The target is a DUF1918 domain-containing protein from Arthrobacter.

Target sequence: MTSQQSALTDFSALERGQQITLRHHTGNQFSGVLEDRADDASVVWIRLDDGAGRRLFHHEDGYVVGG

Starting minibinder sequence: MRLREIAEELRELARRIRAEGFSPQARAELVRIFKKVERVSPTLADEGYRIFRIVEELARARRRGESEQAQRKLIDKIIKGLEVLIRRIERELA

Predicted complex (target, then binder):
């Protein structure tokens, strides 16, 4: 167990139907509803707002769950 | 992003999975390619999602210690799904 903060995004607490925002350190931001999550929480599928479709996010991609 | 390039990446991935099985490296490649696929169209995004659900089934089968034959069956379904996806992409190129 490391005491250092991981760069991995923690998707494990997110629930299907939850409105979430993902912010990348480069400034990119995406908001939508969580539709599904892999069992190991490594990947989520978000239905993006404004009809922008379903999008896959990986926990190594550098996003932070925000609100 | 170019549909022809995506189709070629998917074809190469399917070939490697057929030859070597489904590995963590194959999973990483699948994620990378599907990020490109989902930006093309909602229909292709849905197909990619369906394939990834089979990837999740395989992961569960491996955790349960299911037989090699049961796991191979799931790997074959992944390959078949990739082939269907490739054909749909190629149809849009025509």
């Amino acid at each position: 167990m490391t005491s250092q903060q991981s760069a991995l995004t923690d998707f494990s607490a997110l629930e299907r139907g939850q409105q979430i925002t993902l912010r990348h350190h480069t400034g990119n931001q995406f908001s939508g509803v969580l539709e599904d999550r892999a069992d190991d929480a490594s990947v989520v599928w978000i239905r993006l707002d404004d009809g922008a479709g379903r999008r896959l996010f990986h926990h190594e991609d550098g996003y932070v769950v925000g609100g | 992003m170019r549909l022809r390039e995506i189709a070629e990446e998917l074809r190469e991935l399917a070939r490697r999975i057929r030859a070597e099985g489904f590995s963590p490296q194959a999973r990483a490649e699948l994620v990378r390619i599907f990020k490109k696929v989902e930006r093309v169209s909602p229909t292709l995004a849905d197909e990619g999602y369906r394939i990834f659900r089979i990837v999740e089934e395989l992961a569960r089968a491996r955790r349960r210690g299911e037989s090699e034959q049961a796991q191979r069956k799931l790997i074959d379904k992944i390959i078949k799904g990739l082939e269907v996806l490739i054909r749909r992409i190629e149809r849009e190129l025509a």

All structures and outcomes described here are computed predictions, and none has been measured experimentally.

## Variant 1: E38D and E56K

The starting binder, the first template, receives E38D in helix 2 and E56K in helix 3. Its E38 lies against target R55 and L56 and hydrogen-bonds to the L56 backbone, while its E56 touches target A38 and hydrogen-bonds to the backbone of target D39, despite their shared negative charge.

Computed binding goes down. Binder D38 keeps the old contacts, but K56 switches to a salt bridge with target D36. Binder R27, R53 and R63 lose their links to target S42, D36 and D39, respectively, suggesting that the charge reversal unsettles the surrounding polar network.

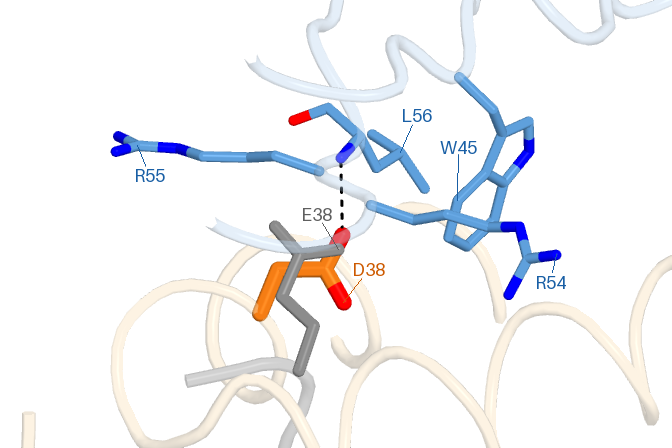
E38D near target W45, R54, R55 and L56, with the old side chain gray, the new one orange and target residues blue. Dashes in these pictures mark polar contacts in a single prediction; only those that persist from model to model count as bonds in the text.

## Variant 2: E38D and Y49K

E38D again shortens the side chain beside target R55 and L56, now together with Y49K in helix 3. Binder Y49 rests against target D36, W45 and R54 and hydrogen-bonds to D36.

The variant is predicted to bind far worse, and no reliable pose emerges. Since the aspartate kept its contacts in variant 1, suspicion falls on the lysine, which removes an aromatic ring and brings positive charge toward target R54.

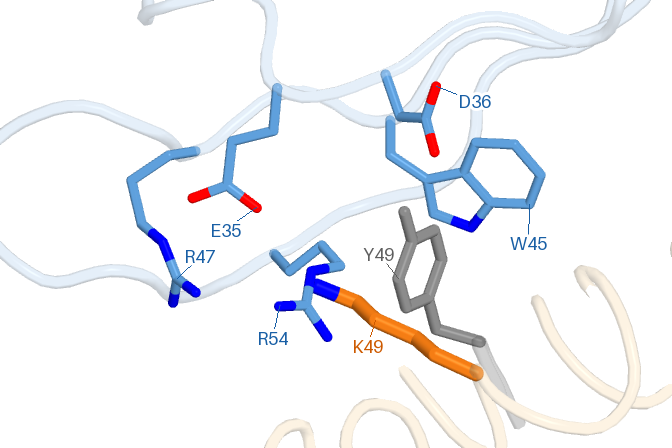
Y49K overlaid on the template's pose, with target E35, D36, W45, R47 and R54.

## Variant 3: E38H and R60N

E38H replaces the binder glutamate that bonds to the target L56 backbone, and R60N replaces a helix 3 arginine paired with target D39.

The calculation strongly disfavors the pair and leaves the binder's placement uncertain. Asparagine cannot form the salt bridge, and a rigid histidine may miss the backbone bond, but the effects cannot be separated.

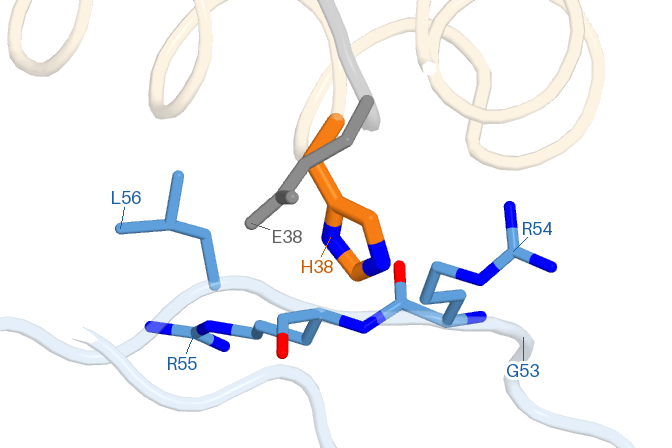
E38H overlaid on the template's pose, with target G53, R54, R55 and L56.

## Variant 4: E56D and R63Q

Both mutations alter helix 3 where it meets target D39. Binder E56 bonds to that residue's backbone, and binder R63 pairs with its carboxylate.

This variant ranks far lower, without a trustworthy model of the complex. Aspartate may be too short to reach the backbone, while glutamine removes a positive charge that probably helps the neighboring acids tolerate each other.

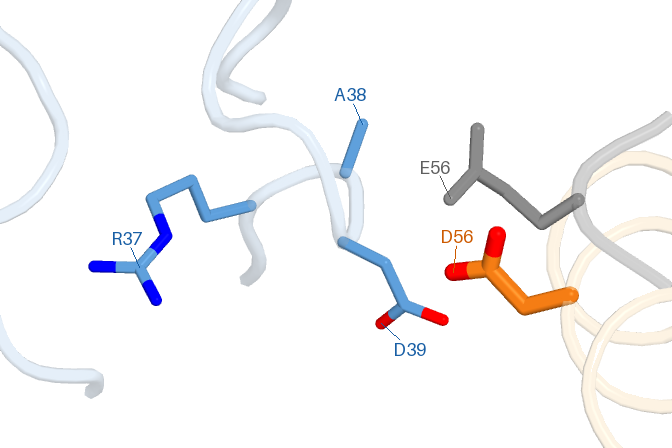
E56D beside target R37, A38 and D39.

## Variant 5: E38Q and E47Y

E38Q turns the acid lying against target R55 and L56 into an amide of similar length. E47Y changes a helix 3 residue with no persistent target contact.

The modelled interface improves, and this variant becomes the template. Q38 preserves the packing and backbone hydrogen bond, while Y47 still has no steady partner. Binder F52 gains contact with target A38 and V43, and binder R53 loses its salt bridge to target D36. The broader hydrophobic packing may explain the gain, though neither mutation can be credited alone.

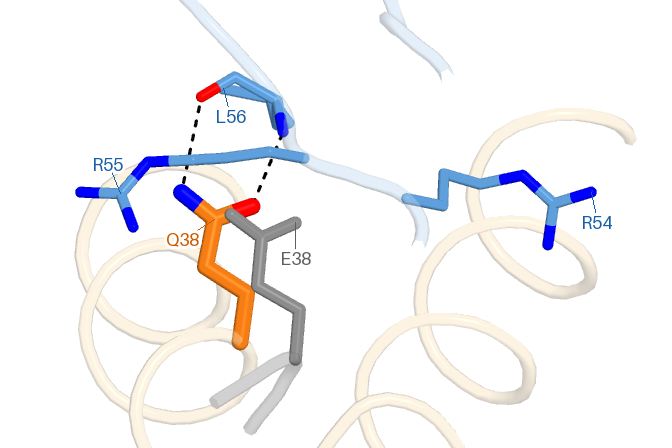
E38Q beside target R54, R55 and L56.

## Variant 6: G48A

G48A adds a methyl group to helix 3 at a position that only grazes target W45.

Computed binding goes up, and the mutation joins the template. A48 makes equally marginal contact, so the interface offers no clear explanation. Alanine favors helical structure more than glycine does and may steady the segment carrying binder Y49 and F52.

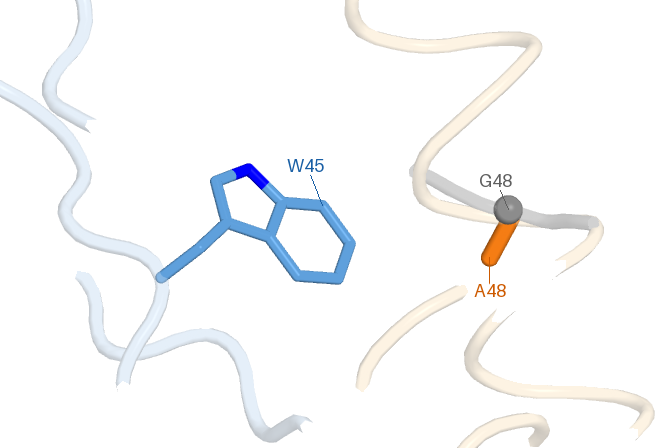
G48A next to target W45.

## Variant 7: V31I

V31I enlarges a helix 2 side chain that sits against target L56 and H58.

The ranking is essentially unchanged, and the template keeps valine. I31 retains target H58 but trades L56 for V43, plausibly an even exchange of hydrophobic contact.

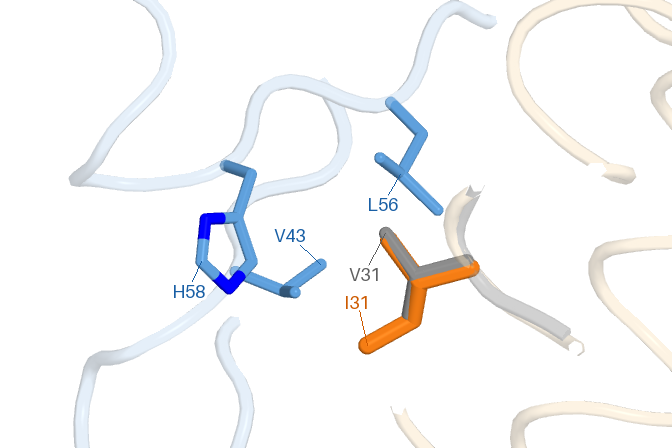
V31I with target V43, L56 and H58.

## Variant 8: R2S and E56M

R2S changes a binder loop residue with no lasting target contact. E56M replaces the glutamate that touches target A38 and bonds to the backbone of target D39.

The pair is disfavored by the calculation. S2 stays unengaged, and M56 keeps target A38 but loses the hydrogen bond, while binder F52 loses its own contact with A38. These interactions appear to be worth more than relief from the nearby like charge.

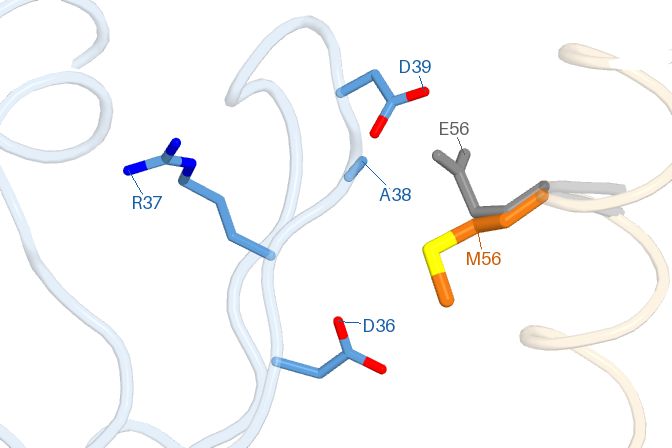
E56M beside target D36, R37, A38 and D39.

## Variant 9: K35L, R39E and Y49F

In helix 2, K35L replaces a lysine that touches target L56 and pairs with target D61, and R39E reverses a positive charge near target R55. Y49F removes the binder hydroxyl that bonds to target D36.

The combination ranks lower. L35 keeps the L56 contact without the salt bridge, E39 pairs with R55, and F49 keeps the ring contacts without the hydrogen bond. Either lost polar interaction could outweigh the new charge pair.

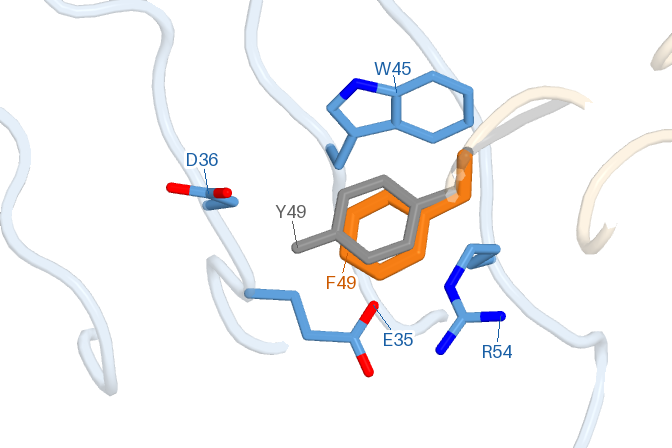
Y49F among target E35, D36, W45 and R54.

## Variant 10: V31I, K35L and R39E

K35L and R39E return, this time with V31I. In the template, V31 touches target L56 and H58, K35 engages target L56 and D61, and R39 lies near target R55.

This set is predicted to bind better and becomes the template. E39 replaces a repulsion with a salt bridge to R55, L35 rests on L56, and I31 only brushes target V43, L56 and H58. Binder Y49 also gains contact with target E35. Charge matching is a plausible contributor, although it is not isolated, and the contrast with variant 9 points to Y49F as the liability there.

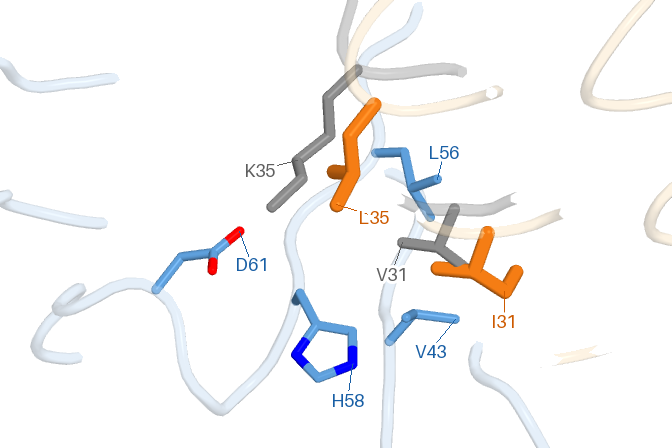
K35L and V31I with target V43, L56, H58 and D61.

## Variant 11: Y49F

Y49F is now made alone. The template's tyrosine lies against target E35, D36, W45 and R54 and hydrogen-bonds to D36.

Computed binding drops sharply. F49 retains the packing but loses the hydrogen bond, and new contacts from binder I31 to target V43 and binder R53 to target D36 do not compensate. Because only the hydroxyl is removed, its bond to D36 is likely a key anchor.

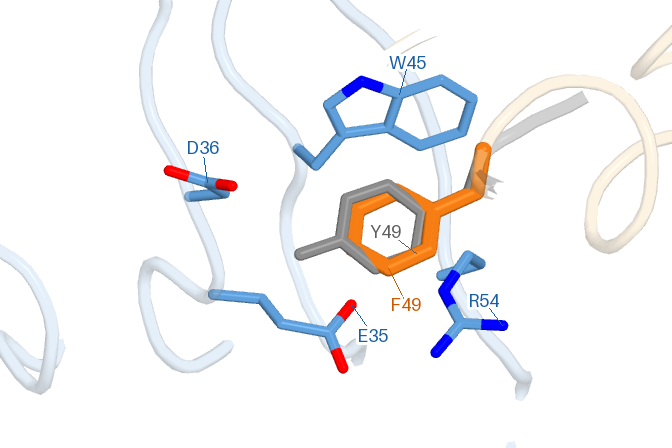
Y49F with target E35, D36, W45 and R54.

## Variant 12: E5D, A26S and F52H

E5D in helix 1 and A26S in helix 2 change residues without steady target partners. F52H replaces the helix 3 ring that covers target A38, V43 and W45.

The modelled interface deteriorates. D5 and S26 remain unengaged. H52 keeps W45 and hydrogen-bonds to it and to target D36, but gives up A38 and V43, while binder Y49 loses its bond to D36. Histidine probably suits this hydrophobic patch less well and may compete with the tyrosine.

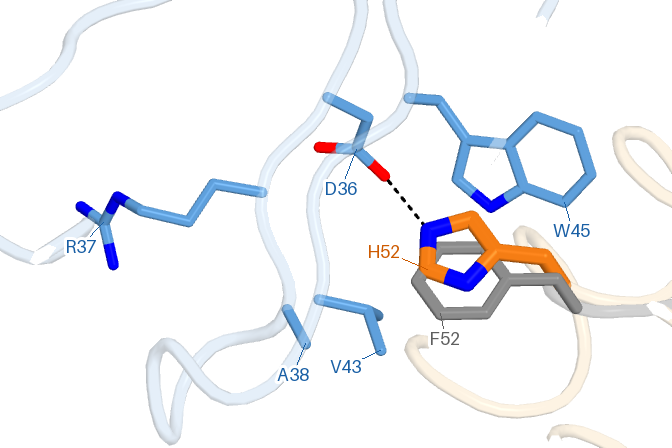
F52H among target D36, R37, A38, V43 and W45.

## Variant 13: Q38M, E39D and F52M

Q38M removes the binder amide bonded to the target L56 backbone, and E39D shortens the acid paired with target R55. F52M replaces the ring over target A38, V43 and W45.

The variant is predicted to bind worse. Binder D39 keeps the salt bridge, and M38 touches target W45, R55 and L56, with a backbone hydrogen bond to R55 replacing the bond to L56. M52 reaches only W45, and binder Y49 loses target E35. Added packing elsewhere apparently cannot make up for the missing amide and ring.

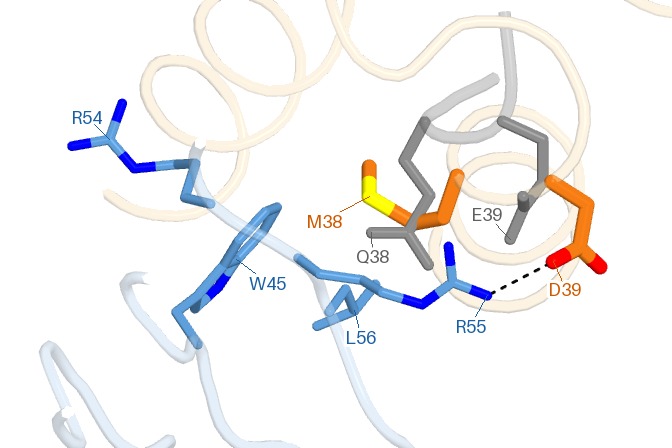
Q38M and E39D with target W45, R54, R55 and L56.

## Variant 14: Q38L and Y49M

Q38L and Y49M put nonpolar side chains where the binder hydrogen-bonds to the target's L56 backbone and to its D36, respectively.

The result ranks far below the template, and the binder cannot be placed with confidence. Neither new side chain can reproduce those bonds, which may be needed to hold helices 2 and 3 in register with the target.

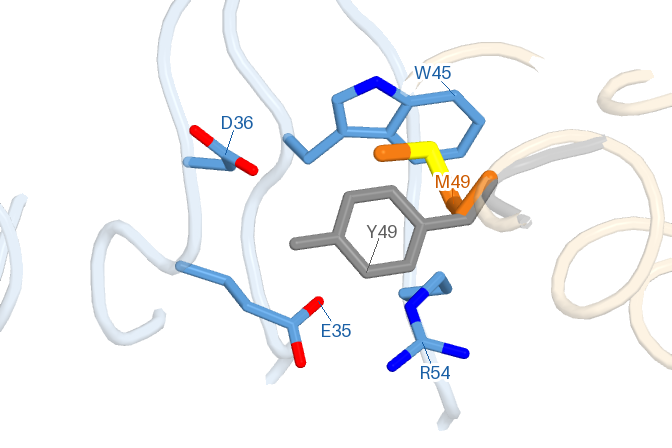
Y49M overlaid on the template's pose, with target E35, D36, W45 and R54.

## Variant 15: I79V

I79V trims a helix 4 residue that has no sustained contact with the target.

Computed binding stays about level, and the mutation is not retained. V79 is also off the interface, and the binder's fold presumably tolerates the small loss of volume.

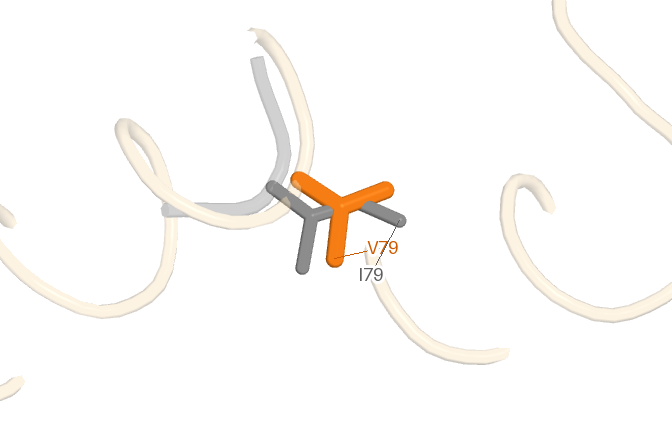
I79V, with no target residue near enough to be drawn.

## Variant 16: Q38R and E56L

Q38R replaces the binder glutamine lying along target R55 and L56. E56L replaces the glutamate that meets target A38 and the target D39 backbone.

The modelled interface deteriorates severely. R38 keeps the L56 backbone bond and pairs with target D61, but brings positive charge close to R55. Binder L56 shifts to target D36, and binder R27 and R60 lose their links to target S42 and D39, respectively. Repulsion at one site and lost polar contacts at the other probably both contribute.

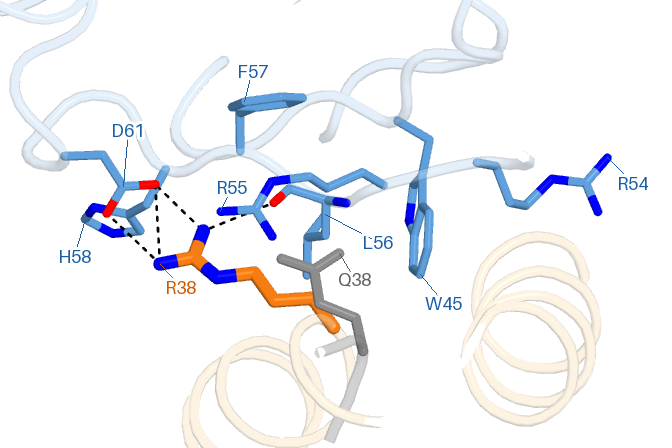
Q38R with target W45, R54 through H58, and D61.

## Variant 17: I31R, Q38R and R63K

I31R changes a residue in light contact with target V43, L56 and H58, and Q38R again alters the partner of target R55 and L56. R63K replaces an arginine paired with target D39.

The calculation heavily disfavors this variant and yields no dependable pose. With no contacts to inspect, likely causes include a bulky charge beside hydrophobic V43 and L56 and repulsion from R55.

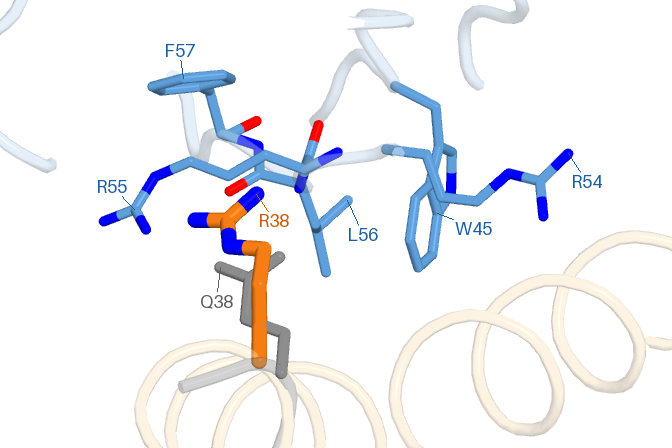
Q38R overlaid on the template's pose, with target W45 and R54 through F57.

## Variant 18: R27W, L35R and E39D

R27W replaces the helix 2 arginine that pairs with target D40 and hydrogen-bonds to target S42. L35R and E39D alter the binder's contacts with target L56 and R55, respectively.

Computed binding falls. W27 trades its polar interactions for contact with target A38, and binder R60 loses target D39. R35 leaves L56 for target H58 and D61, while binder D39 still pairs with R55. Weaker anchoring on the target's acidic loop is a likely cause, despite added packing by binder I31.

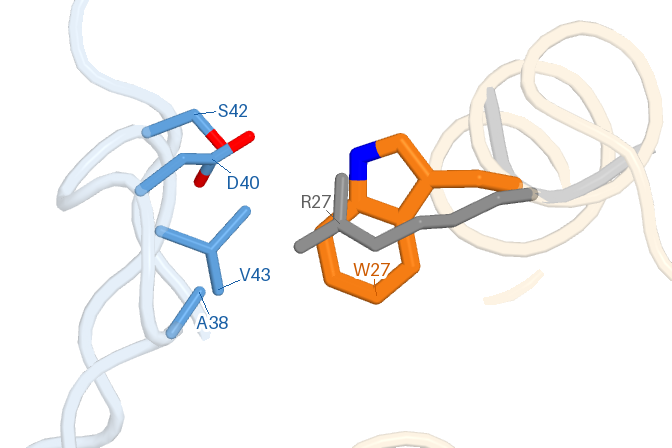
R27W near target A38, D40, S42 and V43.

## What the target wants from a binder

The best design is variant 10, which carries V31I, K35L, E38Q, R39E, E47Y and G48A. It ranks far higher than the starting binder, and its interface is predicted with confidence.

Final sequence: MRLREIAEELRELARRIRAEGFSPQARAELIRIFLKVQEVSPTLADYAYRIFRIVEELARARRRGESEQAQRKLIDKIIKGLEVLIRRIERELA

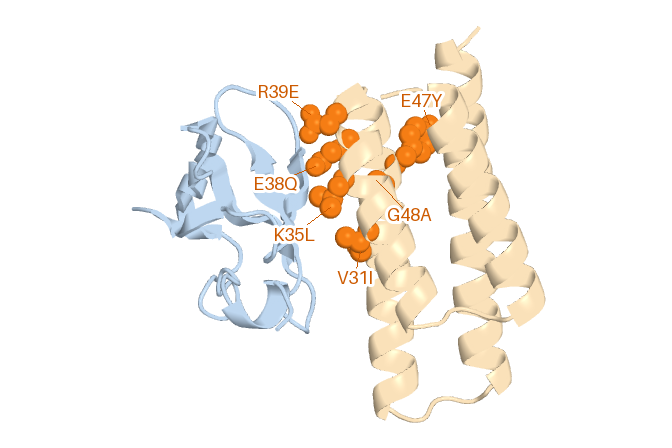
The final complex, with the target pale blue, the binder pale orange and side chains that differ from the start as orange spheres.

The predictions favor an aromatic center on binder helix 3, facing target W45. Tyrosine at 49 has the clearest support, with its hydroxyl bonded to target D36. Phenylalanine at 52 covers target A38, V43 and W45, and alanine is preferred to glycine at 48.

On either side, the favored binder reaches the target backbone, using Q38 for target L56 and E56 for target D39. Its L35 adds hydrophobic contact with target L56, while position 31 accepts valine or isoleucine. Complementary charges complete the interface: binder R27 pairs with target D40, R60 and R63 with target D39, E39 with target R55, and D46 with target R54.

The calculations argue against removing the Y49 hydroxyl. Less directly, because these changes occur only in combinations, they also disfavor replacing binder F52 or E56, placing positive charge near target R55, and giving up the arginines that face the acidic loop.